The target is a type II toxin-antitoxin system HicA family toxin from an unclassified Idiomarina.

Target sequence: MSAKQKKLDKLLERPKTMKFKDVVSVLESVGFKVYGGGNHGKAYHPEYDVVIILADPHPKKDCKKYFINQVVNLLEELGIKEISQ

Starting nanobody, numbered sequentially along the chain: QVQLQESGGGLVQAGGSLRLSCAVSGSISYIASMDWYRQAPGKQRELVASLFSSGYTYYADSVKGRFTITRDNAKNTVYLQMNSLKPEDTAVYYCHALAAFPVGSPIAKTYWGQGTQVTVSS

Here is the predicted structure of the unmutated complex.
Amino acid sequence: MSAKQKKLDKLLERPKTMKFKDVVSVLESVGFKVYGGGNHGKAYHPEYDVVIILADPHPKKDCKKYFINQVVNLLEELGIKEISQ
Amino acid sequence: QVQLQESGGGLVQAGGSLRLSCAVSGSISYIASMDWYRQAPGKQRELVASLFSSGYTYYADSVKGRFTITRDNAKNTVYLQMNSLKPEDTAVYYCHALAAFPVGSPIAKTYWGQGTQVTVSS
């Protein structure tokens, strides 16, 4: 199992926290294009036509449970279980 | 419920300028950003510019310093001023609205216009 697939599997387990850069990396691995940064980032998926608003958490760079759950709810709704790239 | 209608596209020579307009109709309780995307033949749609409700603007590196996104709230219209146009700017340009509900949700609903063609000849 690839490192990218392992990170996706970890995210889908709905961890209490996860590093922001790791969540972004997972989103890229399933086909999201990431634009901008800081508090005004976006992840856009051209095949599903969905957008995730990305705000880099401070100071610890850890995404919290609410954000992780919302992202995972979307991925599950789309049926995303495997990396695409 | 929300409708977006682009206008102002056309054919222009390299180095020229165009201003795209996006008329917004209908009502949304909260718009997180108004955006312009573009899609060249055989390529995926890409974000060109965003104007966030905070007033923050984002521009793709390929258009920084040449393109400006603005909004006229009285006319409920978003503009993209495109200066120093290059042949690689040739694409269909789409107006896009990003509605976040509830406020602060990271997952947003998207609204698209029909697109307006911009063709830049050398």
């Amino acid at each position: 199992m690839s490192a990218k697939q392992k990170k996706l599997d970890k995210l889908l387990e709905r961890p209490k926290t996860m590093k922001f850069k790791d969540v972004v990396s997972v989103l890229e691995s399933v086909g999201f294009k990431v634009y901008g940064g800081g508090n005004h980032g976006k992840a856009y998926h051209p095949e599903y036509d969905v957008v995730i608003i990305l705000a880099d958490p401070h100071p610890k760079k850890d995404c919290k449970k609410y954000f992780i759950n919302q992202v995972v709810n979307l991925l599950e709704e789309l049926g995303i279980k495997e990396i695409s790239q | 419920q929300v409708q977006l209608q682009e206008s102002g596209g056309g054919l222009v020579q390299a180095g020229g300028s165009l201003r795209l307009s996006c008329a917004v109709s209908g009502s949304i309780s909260y718009i997180a950003s108004m955006d312009w995307y573009r899609q060249a033949p055989g390529k995926q749609r890409e974000l060109v510019a965003s104007l966030f409700s905070s007033g923050y603007t984002y521009y793709a590196d390929s258009v920084k310093g040449r393109f400006t996104i603005t909004r006229d709230n009285a006319k409920n219209t978003v503009y993209l001023q495109m200066n120093s146009l290059k042949p690689e700017d040739t694409a269909v340009y789409y107006c896009h609205a990003l509605a976040a509900f509830p406020v602060g949700s990271p997952i947003a609903k998207t609204y698209w216009g029909q697109g307006t063609q911009v063709t830049v000849s050398s």

Every structure here is modelled, and every verdict on binding is a prediction drawn from those models rather than a measurement.

Which direction does predicted affinity move when binder Thr110 goes to Asp? Sharply downward. This CDR3 threonine rests against target Val51, and with aspartate the nanobody cannot be placed reliably. A negative charge probably sits poorly beside that greasy valine and the target's nearby Asp49.

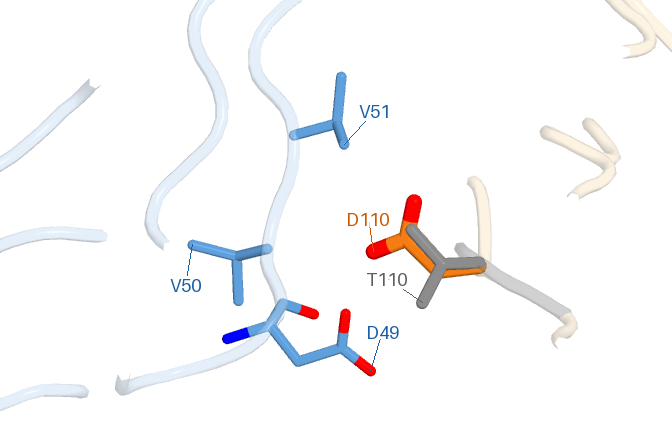
Thr110 to Asp, overlaid on the parent pose near target Asp49 and Val51, with the old side chain gray, the new one orange and the target blue. Throughout, dashed lines are the polar contacts of just the one model drawn; the text goes by what most predictions agree on, which may be fewer bonds.

Can you tell me whether Ile107 to Thr, also in CDR3, affects binding? It seems to: predicted binding weakens greatly. The isoleucine nestles among target Ile52, Gln70 and Leu74, whereas the variant finds no convincing fit. Threonine is likely too small and polar for this largely hydrophobic patch.

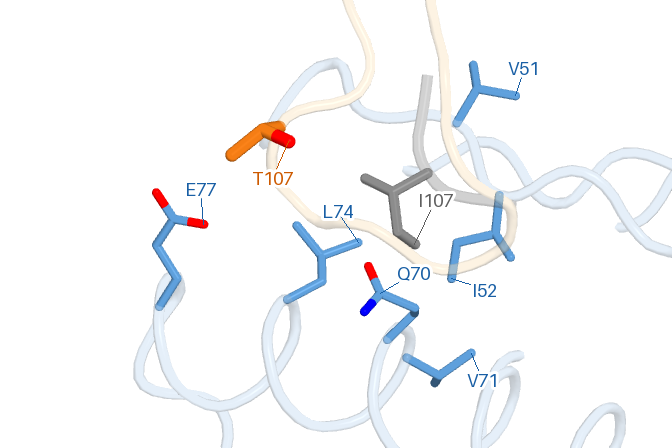
Ile107 to Thr, overlaid on the parent pose near target Ile52, Gln70 and Leu74.

Does Asp35 to Asn in CDR1 leave binding unchanged? No, predicted binding goes down. The aspartate forms a salt bridge with target Lys42, and without it the binder's placement becomes uncertain. Asparagine is nearly the same shape but neutral, which suggests that the charge matters.

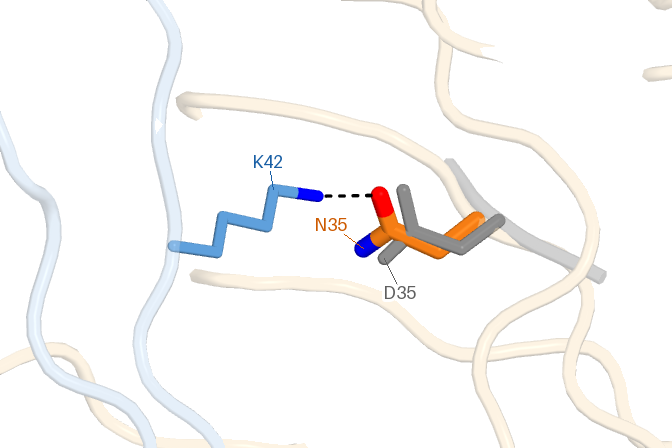
Asp35 to Asn beside target Lys42.

Where does predicted affinity go with two CDR3 substitutions, Pro106 to Val and Thr110 to Ser? Nowhere much. Valine keeps the backbone hydrogen bond to target Ile53 and the contacts with target Phe67 and Gln70, though not Tyr66. Serine only grazes target Val51 and Asp49, so the earlier aspartate's trouble looks more like charge than lost packing. Neither substitution is kept.

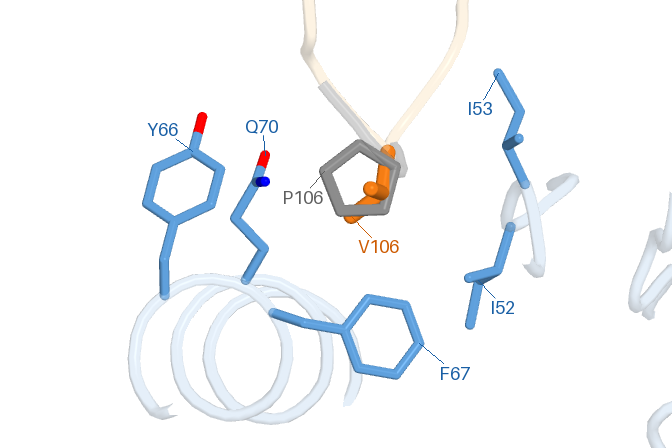
Pro106 to Val near target Ile53, Tyr66, Phe67 and Gln70.

Would you say Tyr56 to Ser in CDR2 affects binding? Apparently so: modelled binding weakens. The tyrosine lies against target His40, which serine seems too short to reach. Elsewhere, despite some new contacts, binder Leu47 loses its backbone hydrogen bond to target Tyr35, and binder Leu98 parts from target Ile53.

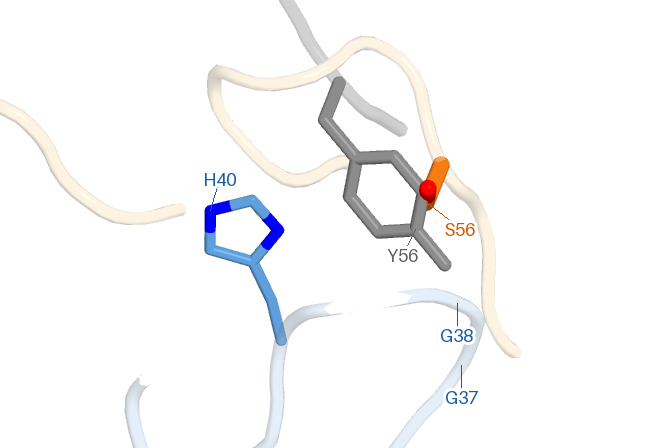
Tyr56 to Ser near target Gly37, Gly38 and His40.

Is binding the same after His96 to Tyr in CDR3? No, it is predicted to fall steeply. The histidine only brushes target Val51, yet the variant has no dependable docking position. The larger ring may not fit, but the contacts do not explain the loss.

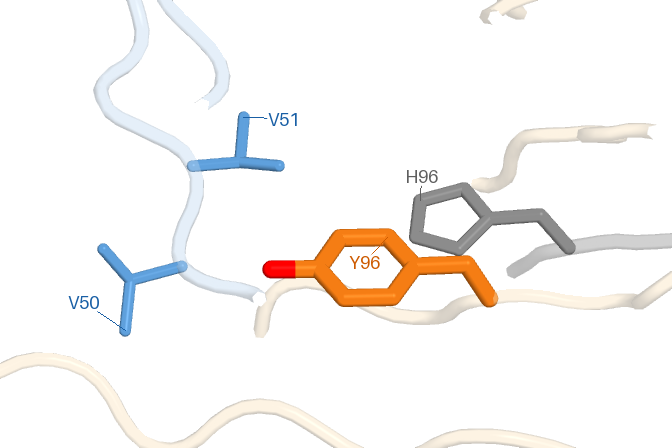
His96 to Tyr near target Val50 and Val51.

Which way does Ser50 to Arg in CDR2 push predicted affinity? Far downward. The serine hydrogen-bonds to target Lys42, and with arginine no trustworthy complex emerges. A long, positive side chain would plausibly both crowd and repel that lysine. The parent sequence is still the starting nanobody.

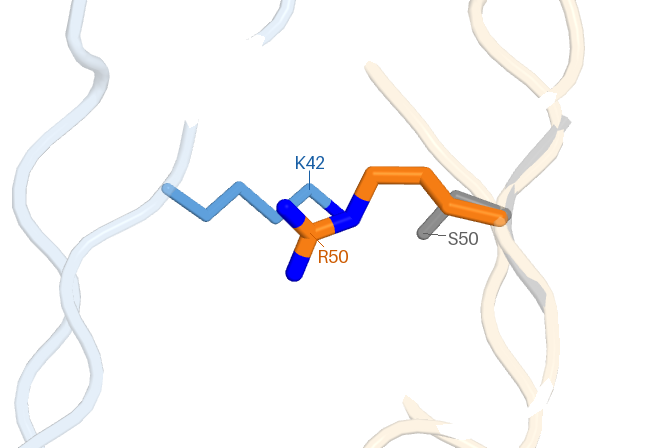
Ser50 to Arg, overlaid on the parent pose beside target Lys42.

Tell me, does Phe52 to Tyr in CDR2 affect binding? It seems to: predicted binding improves. The ring still leans on target His40 and Lys42, and now hydrogen-bonds to that lysine and to the His40 backbone. The added hydroxyl appears to engage polar partners while preserving the ring's fit. Although binder Trp112 loses its packing against target Asp49, this becomes the parent sequence.

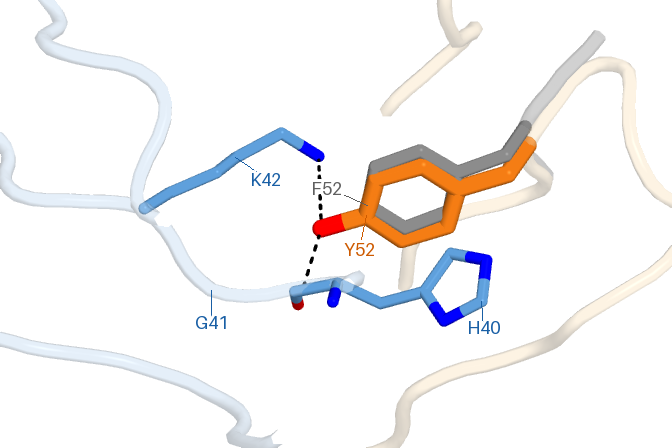
Phe52 to Tyr near target His40, Gly41 and Lys42.

Does Ser105 to Gly in CDR3 leave binding as it was? No, computed binding drops. Serine skims target Tyr66 and Gln70, glycine only Tyr66, and binder Gln44 loses its hydrogen bond to target Lys33. Such light local contacts explain little, though glycine may make the loop too flexible. Serine stays.

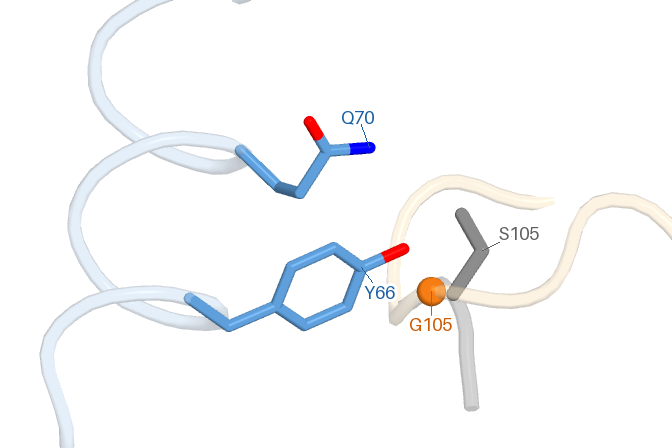
Ser105 to Gly near target Tyr66 and Gln70.

In which direction do Ala32 to Tyr in CDR1 and Ala99 to Lys in CDR3 take predicted affinity? Upward. Neither alanine has a lasting contact with the target. The new tyrosine reaches target Ile53 and hydrogen-bonds to the backbone of target Asn39, while the lysine finds no steady partner. Binder Tyr52 loses its hydrogen bond to target Lys42. The added contacts may help, but the two substitutions' effects cannot be separated. Both enter the parent sequence.

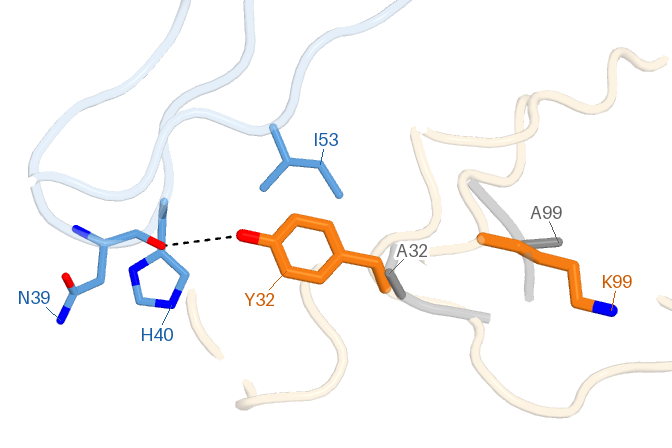
Ala32 to Tyr and Ala99 to Lys, with target Asn39, His40 and Ile53.

Can you say whether Val103 to Pro in CDR3 affects binding? In the model, it doesn't appear to. Neither residue engages the target consistently, and the loop seems to accommodate the stiffer proline. Valine is retained.

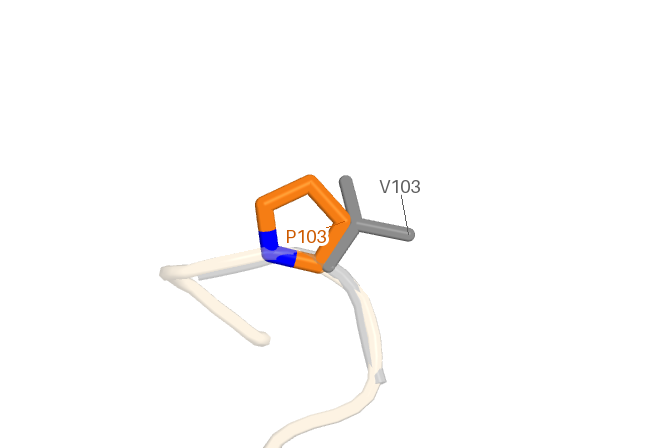
Val103 to Pro, with no target residue close enough to draw.

Does binding hold steady with Tyr58 to His in CDR2? Yes, it is predicted to be about the same. Tyrosine covers target Tyr35 and Gly36, while the smaller ring meets only Gly36, and binder Tyr52 slips off target Lys42. These losses seem to cost little, but histidine is not adopted.

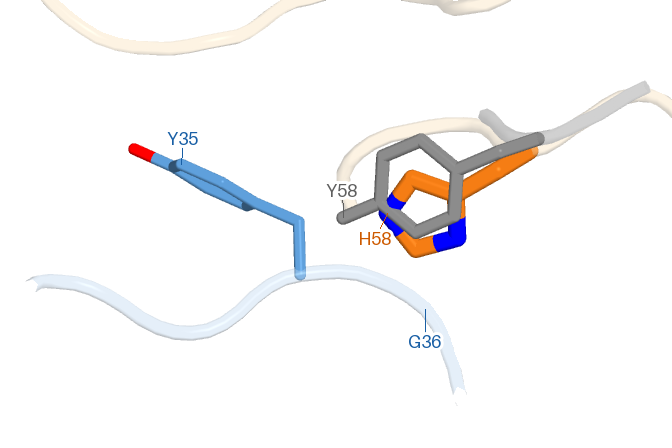
Tyr58 to His beside target Tyr35 and Gly36.

Which way does predicted affinity move with binder Tyr58 to Glu? Upward. Glutamate keeps both contacts, with target Tyr35 and Gly36, and adds a hydrogen bond to the Gly36 backbone. Neither ring makes that bond, so it may explain the gain. Binder Tyr56 also picks up target Gly37, and binder Ala108 settles against target Val51. In exchange, binder Gln44 loses its hydrogen bond to target Lys33, and binder Tyr52 gives up its bond to the target's His40 backbone and its contact with Lys42. Glu58 joins the parent sequence.

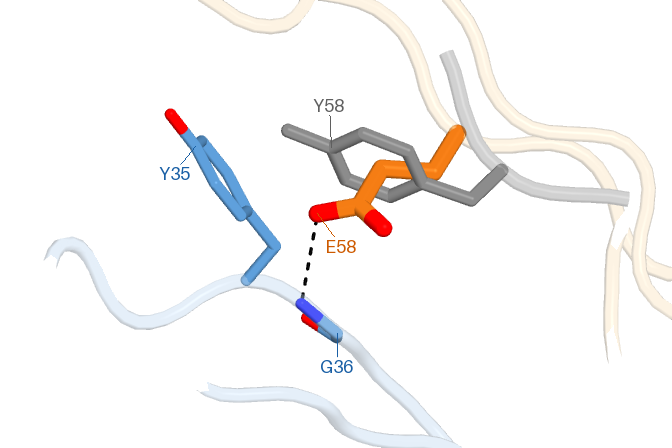
Tyr58 to Glu beside target Tyr35 and Gly36.

Do you think Tyr52 to Leu in CDR2 affects binding? It seems to: predicted binding weakens dramatically. Leucine still touches target His40, but its neighbours suffer. Binder Ser54 loses its hydrogen bond to that histidine, and binder Tyr56 and Glu58 lose target Gly37 and Tyr35, respectively. An aromatic ring here may brace the whole loop, and tyrosine stays.

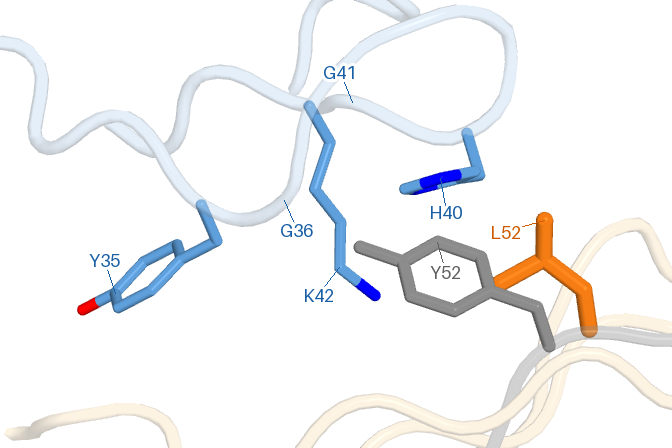
Tyr52 to Leu near target Tyr35, His40 and Lys42.

Do Ser33 to Thr in CDR1 and Gly104 to Ser in CDR3 leave binding unchanged? No, predicted binding goes down. Threonine lacks serine's hydrogen bond to target Lys42, and binder Leu98 also loses that lysine. Binder Ser104 turns a glancing contact with target Tyr66 into a backbone hydrogen bond, while binder Ser105 bonds to target Gln70 and binder Ile107 meets target Ile52. The losses around the lysine may outweigh these gains, though neither substitution is tested alone. Both are dropped.

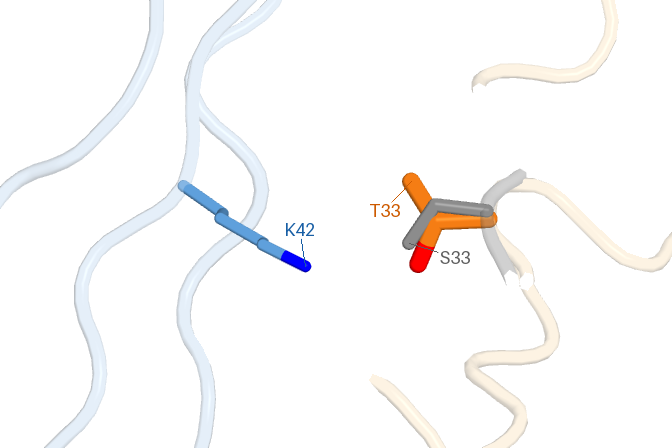
Ser33 to Thr beside target Lys42.

Where does predicted affinity head with Lys99 to Phe and Pro106 to Tyr, both in CDR3? It stays roughly put. Phenylalanine, like the lysine, hardly reaches target Ile53. Tyrosine keeps proline's contacts, adding packing with target Tyr66 and a backbone hydrogen bond to target Gln70, and binder Gly104 gains backbone bonds to both. Why the extra contacts bring no benefit is unclear, and the parent sequence stands.

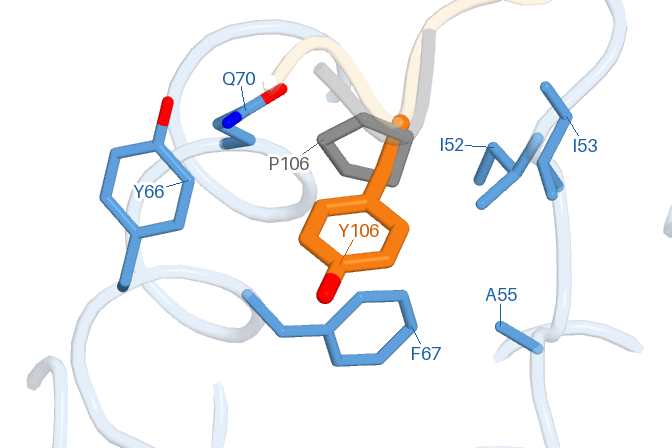
Pro106 to Tyr near target Ile53, Tyr66, Phe67 and Gln70.

The best design carries Ala32 to Tyr, Phe52 to Tyr, Tyr58 to Glu and Ala99 to Lys. Its interface is modelled with confidence, and it is predicted to bind far better than the starting nanobody.

Final sequence: QVQLQESGGGLVQAGGSLRLSCAVSGSISYIYSMDWYRQAPGKQRELVASLYSSGYTEYADSVKGRFTITRDNAKNTVYLQMNSLKPEDTAVYYCHALKAFPVGSPIAKTYWGQGTQVTVSS

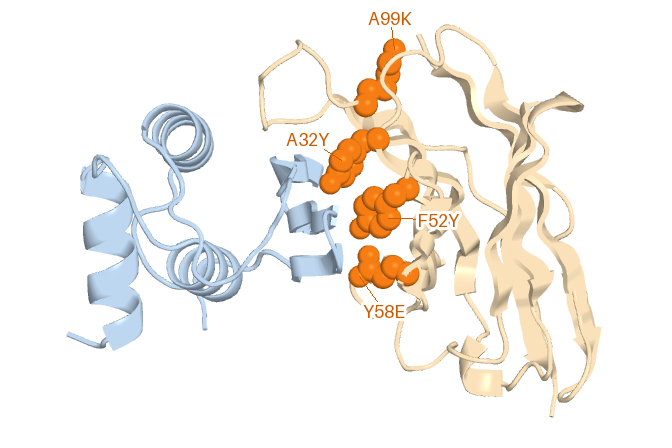
The final complex, with the target pale blue, the binder pale orange and the substituted side chains as orange spheres.

So what does this target want? Around its Lys42, the predictions favor a negative charge at binder position 35 and small hydrogen-bonding serines at 33 and 50. Along the target's stretch from Tyr35 to His40, they favor tyrosines at binder positions 52 and 56, and a glutamate at 58 that can bond to the backbone. Binder Tyr32, favored together with Lys99, finishes against target Ile53, its hydrogen bond now going to the backbone of target Gly41.

In CDR3, the favored design pairs the backbone of binder positions 106 and 108 with target Ile53 and Val51, sets hydrophobic Ile107 against the target's helix, and keeps binder position 110 small and neutral. Binder positions 99, 103 and 106 appear tolerant. The predictions argue against giving the binder aspartate at 110, arginine at 50, threonine at 107, tyrosine at 96 or glycine at 105, and against removing its charge at 35 or its rings at 52 and 56.